Student: The target is the UPF0225 protein Ga0123461_0408 from Zetaproteobacteria, or possibly one domain of it: MGTDKTCPCGSGRSFASCCEPTILGAVAVTPEALMRSRYSAYVLGYWDYLHESWHPKTRPSRVSPTSTDWLGLTIVKTTSSTVEFIAGFREDSKVMVLHETSRFEQVDGNWRYLDGDCDVSEAGRNSSCPCGSGVKTKRCCGRP

The starting design is a 79-residue minibinder: MPIEFRQPFESYDDDGEPVIGYVNVTVEVDDDGNRSYRFKNGSYYPDDERAPNPDEEDLSADELAELRRARDLIIRRVQ

This is the structural model for those sequences.
Amino acid sequence: MGTDKTCPCGSGRSFASCCEPTILGAVAVTPEALMRSRYSAYVLGYWDYLHESWHPKTRPSRVSPTSTDWLGLTIVKTTSSTVEFIAGFREDSKVMVLHETSRFEQVDGNWRYLDGDCDVSEAGRNSSCPCGSGVKTKRCCGRP
Amino acid sequence: MPIEFRQPFESYDDDGEPVIGYVNVTVEVDDDGNRSYRFKNGSYYPDDERAPNPDEEDLSADELAELRRARDLIIRRVQ
């Protein structure tokens, strides 16, 4: 990439200074850095990176291309080996919420996504928009 | 009433041999009629018995539609 586009992960940094180095082979320093890079990979279509950053014992045989309309990422809580996050996405004009607590492990010193407890649901109209704007869904991504 | 099922996906075992892995999925409807889908993203081994697939001939048309919608959502997440 190498452009000054804003990083999809919502860090406020450019993609080139945030997630791109990790996607191109730099070691993620923390589980959060890995998770942000994986979210950006889903947005931008780096499917091989998603497979490579997945823990070998839990990964699918292939990560197939998808065209999910991702709306934003919010990190809720981190520990030394977990990341709880909310990711918004649109499906059939509905605003949806992926709420996941992801677990990570190091394999030969490199953080890998292990697995996660996931809840996918429709965003509440009066709840904060899952895009991370701080606005109610009905006045943000849920506007007609 | 919640619906539980196993979503298959292609995976590999510890020896590198191809296997069918499964993700157990729970579909629930809240008091407002909104659907939610809970699952653990990651490979399950074939002997996970927490959520056997329902017999589809025992499902109503609405339940079948929801099962198919849930499968589509889960496939996008686990693949």

How does it sit on the target?

Tutor: The complexes are computer models, so every structure and binding outcome here is predicted, not measured. The binder's third strand pairs with a target strand, with backbone hydrogen bonds from Tyr37, Phe39 and Asn41 to the target's Val120, Cys118 and Gly116. Its first strand meets the target loop at Pro60 and Ser61, and its helix lies against target Phe89 and Glu91.

Student: What does E10V/S43P do?

Tutor: It ranks worse than the start, which stays. Binder Glu10 and Ser43 had backbone hydrogen bonds to target Ser61 and Thr58, and the new design cannot be placed reliably. Proline restricts the backbone and lacks an amide hydrogen, but either change could be responsible.

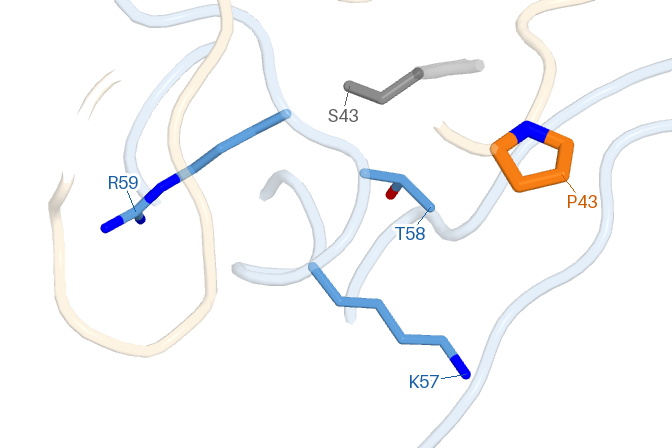
S43P laid onto the starting pose near target Lys57, Thr58 and Arg59, with the old side chain gray, the new one orange and target residues blue. Throughout, dashed lines are the polar contacts of just the one model drawn; the text follows the consensus of the predictions, so the two can differ.

Student: And Y37R?

Tutor: Predicted binding is about the same, so tyrosine stays. Binder Arg37 keeps both the backbone bond and the packing with target Val120. It gains a salt bridge to target Glu91, as does binder Arg69, while binder Arg76 loses its own, so gains and losses may cancel.

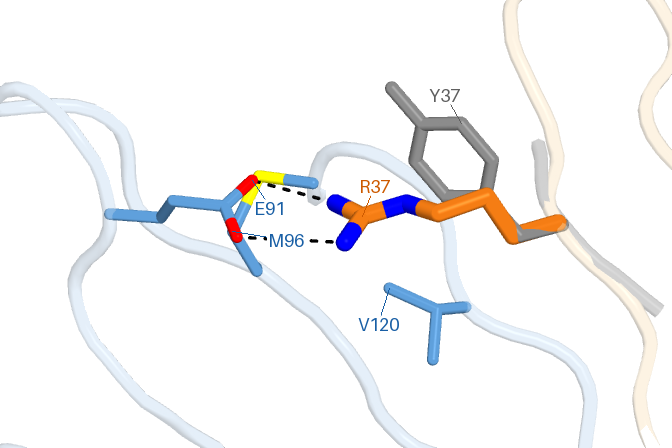
Y37R with target Glu91, Met96 and Val120.

Student: How does S11V/N41R fare?

Tutor: It is predicted to boost binding and becomes the best design so far. Binder Asn41 hydrogen-bonded to target Tyr113. Arg41 keeps the backbone pairing, lies against target Trp54, Tyr113 and Cys118, and takes over the salt bridge to target Glu100 from binder Arg77. Binder position 11 has little contact before or after, so arginine is the likelier contributor, though this design cannot separate them.

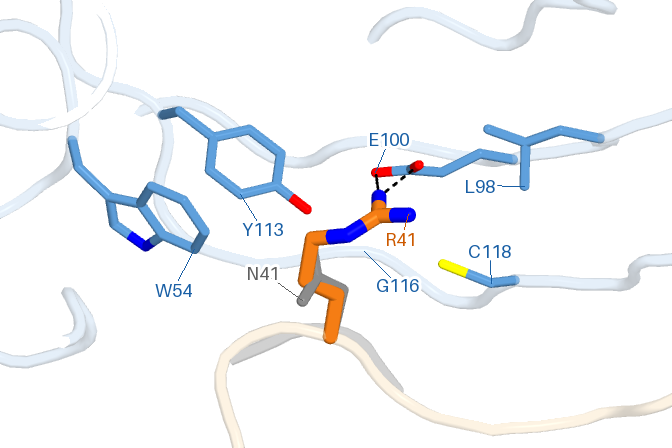
N41R among target Trp54, Glu100, Tyr113 and Cys118.

Student: What about R77L on top of that?

Tutor: It ranks better and is carried forward. On the binder's helix, Arg77 had a hydrogen bond to target Thr68, a salt bridge to Glu91 and contact with Phe89 and Val120. Leu77 instead rests against target Trp70, while binder Leu73 meets target Phe89. This aromatic patch seems to prefer a nonpolar partner.

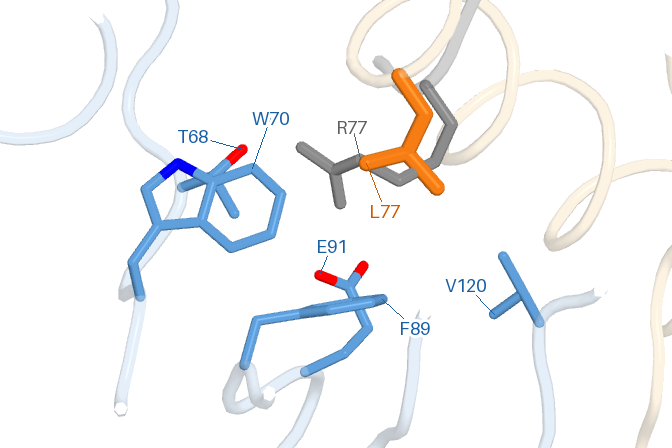
R77L with target Thr68, Trp70, Phe89, Glu91 and Val120.

Student: What happens with F39N?

Tutor: It is expected to reduce affinity sharply and is dropped. Binder Phe39 sits in the middle of the paired strand, covering target Cys118 and Val120. With asparagine, the model finds no dependable arrangement, plausibly because a small polar side chain covers that nonpolar surface poorly.

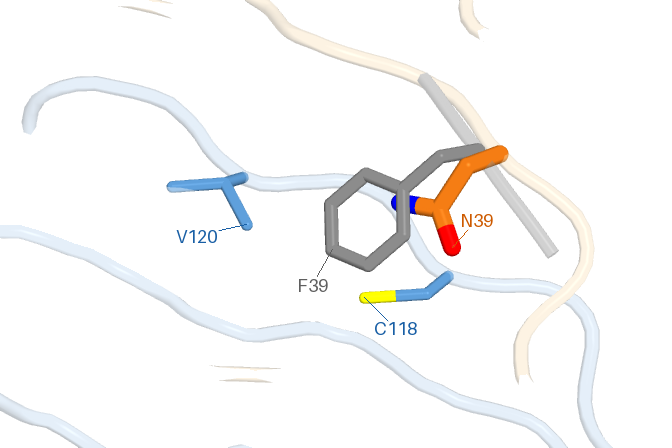
F39N beside target Cys118 and Val120.

Student: And G42N, in the loop after that strand?

Tutor: That design ranks worse, so glycine stays. Binder Gly42 only grazes target Trp54, Thr58, Leu114 and Asp115. Asn42 presses against Trp54, but binder Arg41 loses its packing there, as does binder Lys40 with target Asp115. The added side chain may crowd its neighbors.

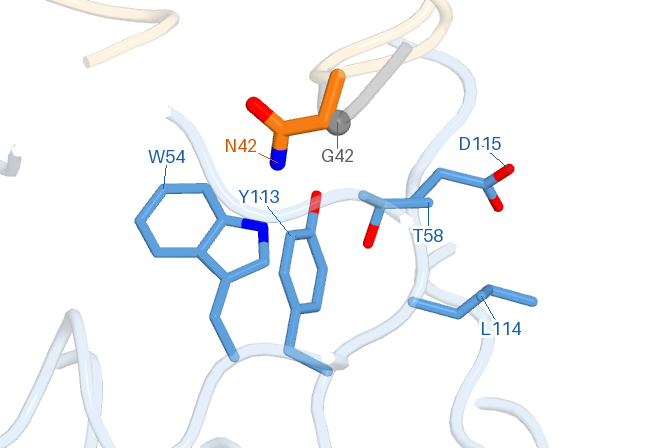
G42N near target Trp54, Thr58, Leu114 and Asp115.

Student: What does G33R do?

Tutor: The ranking is essentially unchanged, and the change is not kept. Either residue at this end of the binder's third strand merely brushes target Glu122. An opposite charge nearby does not guarantee a salt bridge.

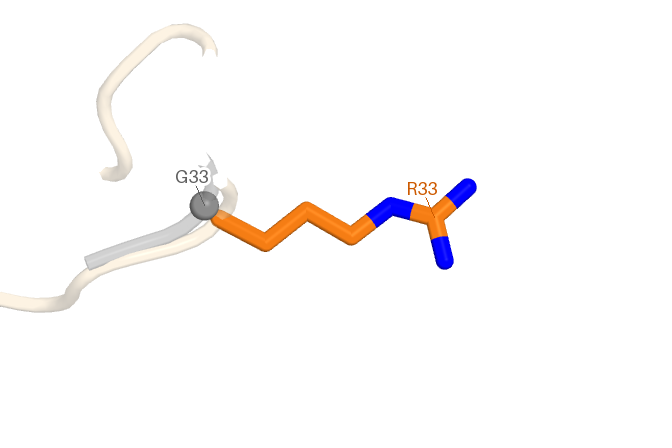
G33R, with no target residue close enough to draw.

Student: How about I75A, in the helix?

Tutor: It is predicted to improve binding, giving a new best design so far. Neither residue has a lasting contact with the target. Nearby, binder Leu77 gains target Phe89 and Val120, and binder Gln79 gains target Val63, while binder Tyr37 loses its packing with Val120. The smaller side chain may let the helix settle differently.

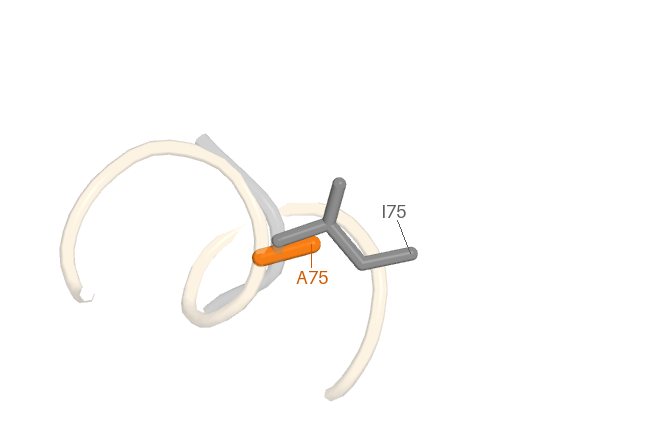
I75A, with no target residue within drawing range.

Student: And F9Y?

Tutor: It makes little difference to predicted binding, so phenylalanine stays. Either ring on the binder's first strand leans on target Pro60, and the hydroxyl finds no new target partner.

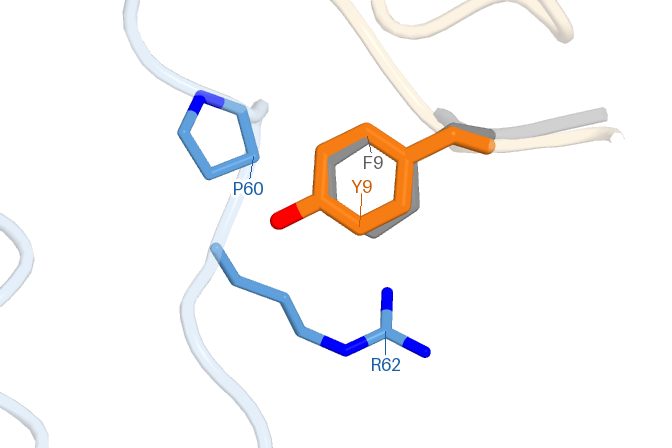
F9Y with target Pro60 and Arg62.

Student: What about E10V alone?

Tutor: By the model, this design is less likely to bind, and it is set aside. Binder Val10 keeps the backbone bonds to target Ser61 but loses glutamate's side-chain hydrogen bond there and its salt bridge to target Arg62. Binder Tyr12 also loses its bond to Ser61. This loop appears to favor a polar side chain.

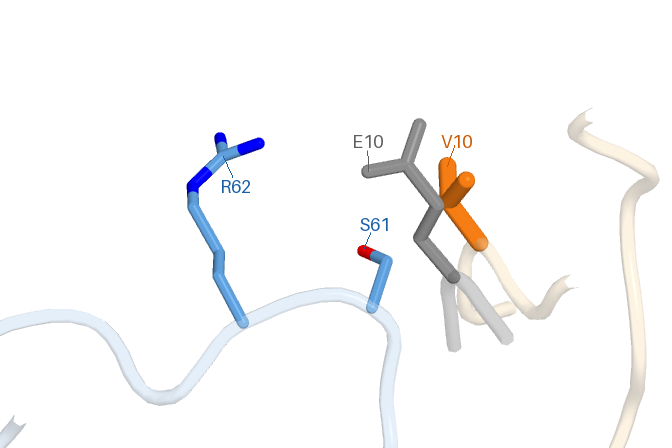
E10V beside target Ser61 and Arg62.

Student: How does Y37R/R41P compare?

Tutor: It ranks far worse and is discarded. No reliable complex emerges. Y37R was neutral in an earlier design, so suspicion falls on binder Pro41, which can neither donate a backbone hydrogen bond to target Gly116 nor replace arginine's salt bridge to target Glu100.

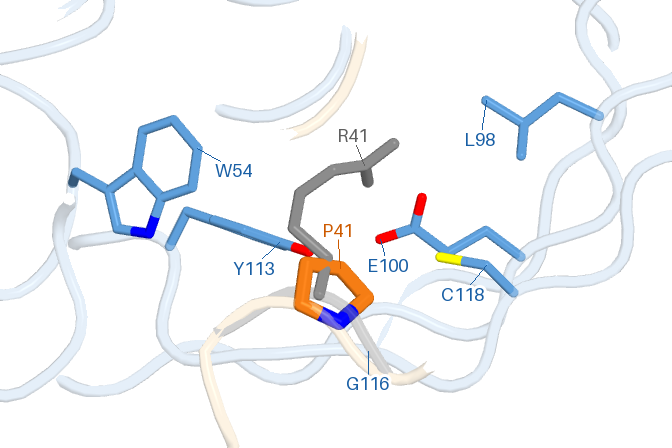
R41P among target Trp54, Glu100, Tyr113 and Gly116.

Student: And Y37T?

Tutor: It is predicted to impair binding, so tyrosine remains. Binder Thr37 keeps the backbone bond to target Val120, but binder Phe39 loses contact with Val120, and binder Ser36 with target Ser121. Since arginine was tolerated, the position may prefer a long side chain to a short, branched one.

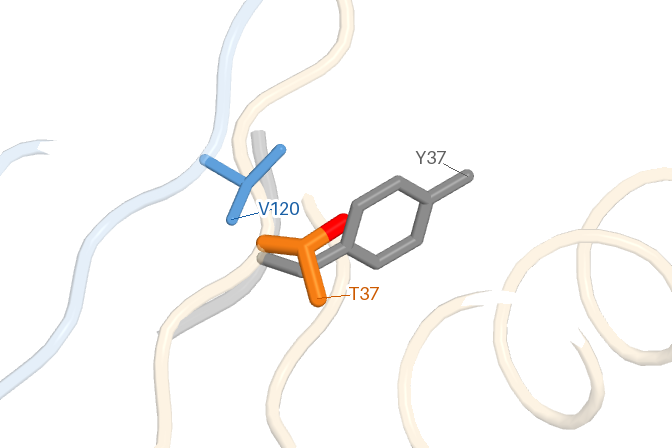
Y37T beside target Val120.

Student: What does G42A do?

Tutor: Expected affinity falls, and glycine stays again. Binder Ala42 adds contact with target Trp54, Thr58 and Asp115, while binder Glu10 loses its salt bridge. Both replacements of this glycine touch more yet rank worse, suggesting that the loop needs its small size or backbone freedom.

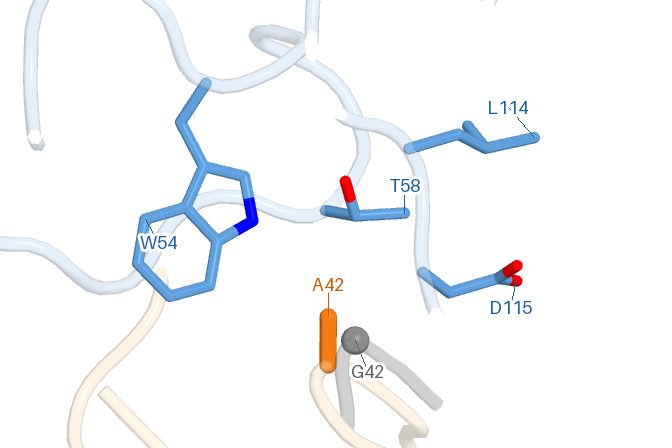
G42A near target Trp54, Thr58, Leu114 and Asp115.

Student: How about E10P/Q79R?

Tutor: The pair is predicted to diminish binding and is not kept. Binder Pro10 retains only a backbone bond to target Ser61. At the binder's end, Arg79 keeps the bond to target Tyr42 but loses glutamine's contacts with target Val63 and Ser64. Either loss could matter.

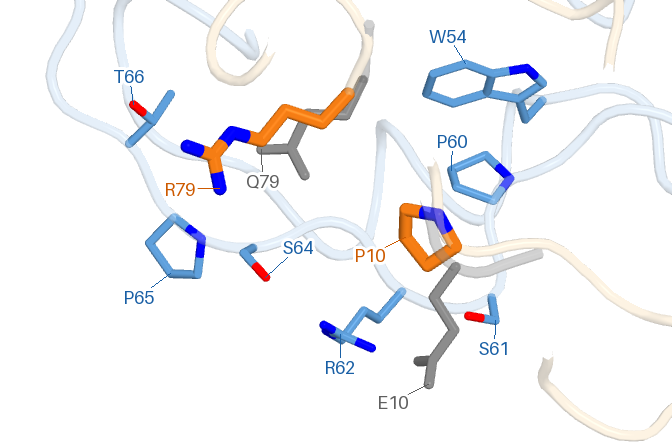
E10P/Q79R with target Ser61, Arg62, Ser64 and their neighbors.

Student: What happens with R41N?

Tutor: It ranks far worse, so arginine stays. Binder Asn41 still hydrogen-bonds to target Tyr113 and Gly116, but the salt bridge to target Glu100 and the packing against Trp54, Tyr113 and Cys118 disappear. This reversal isolates position 41, and suggests that arginine's reach and charge are what suit the site.

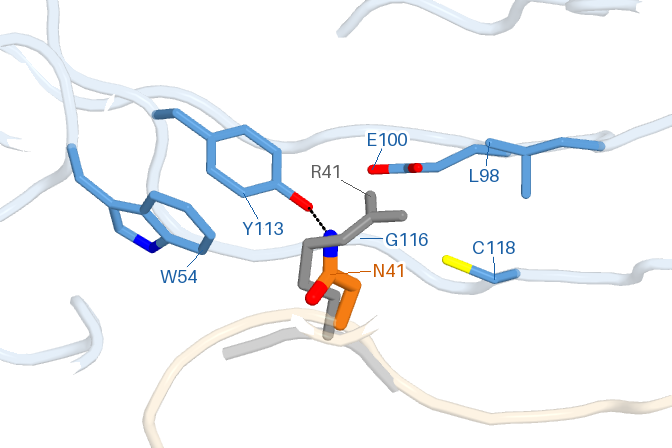
R41N among target Trp54, Glu100, Tyr113 and Cys118.

Student: And F9Y/F39V?

Tutor: It is much less likely to bind, by the model, and is dropped. Binder Tyr9 still meets target Pro60. Binder Val39 holds on to target Cys118 but no longer reaches Val120. With F9Y neutral alone, losing the large ring at position 39 is the probable cause.

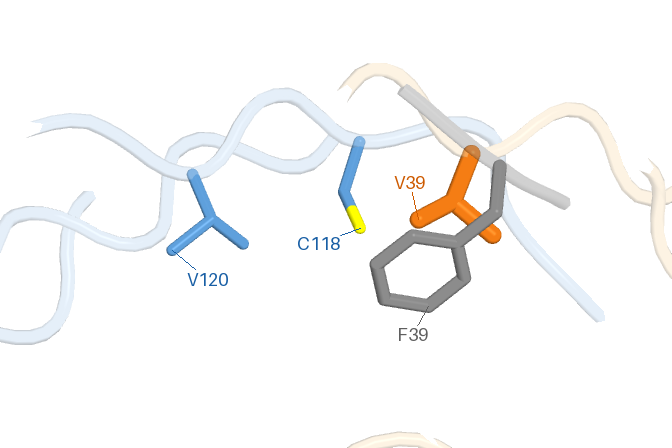
F39V beside target Cys118 and Val120.

Student: What about F9V?

Tutor: It is expected to enhance affinity and is kept. Binder Phe9 rested on target Pro60, whereas Val9 hardly reaches it, and binder Gln79 gains packing with target Ser64. These contacts do not clearly explain the gain, though valine's preference for strands might help.

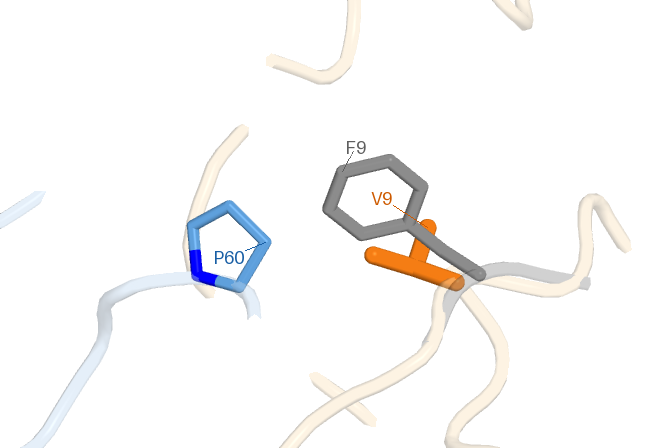
F9V beside target Pro60.

Student: Which design is best overall?

Tutor: The one carrying F9V/S11V/N41R/I75A/R77L, which ranks far better than the start and has a confidently predicted interface: MPIEFRQPVEVYDDDGEPVIGYVNVTVEVDDDGNRSYRFKRGSYYPDDERAPNPDEEDLSADELAELRRARDLIARLVQ

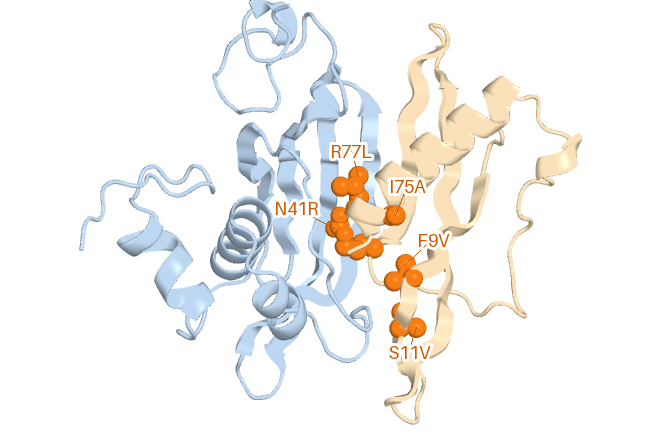
The final complex, with the target pale blue, the binder pale orange and side chains that differ from the start as orange spheres.

Student: So what does this target want from a binder?

Tutor: The predictions favor a binder strand paired with target Gly116, Cys118 and Val120. It needs a large nonpolar side chain, Phe39, over the latter two, and a long positive one, Arg41, reaching past target Trp54 and Tyr113 to Glu100. On either side, they favor a long residue at binder position 37 and glycine at 42.

They also favor binder Glu10 for polar contact with the target's Ser61 loop, and nonpolar Leu77 against target Trp70, Phe89 and Val120. Smaller residues, valine and alanine, suit binder positions 9 and 75 despite little direct contact.

Avoid shortening binder residues 39 or 41, adding a side chain at 42, or stripping the polar group from 10. Be wary of proline where the backbone bonds to the target, although it appears here only alongside other changes.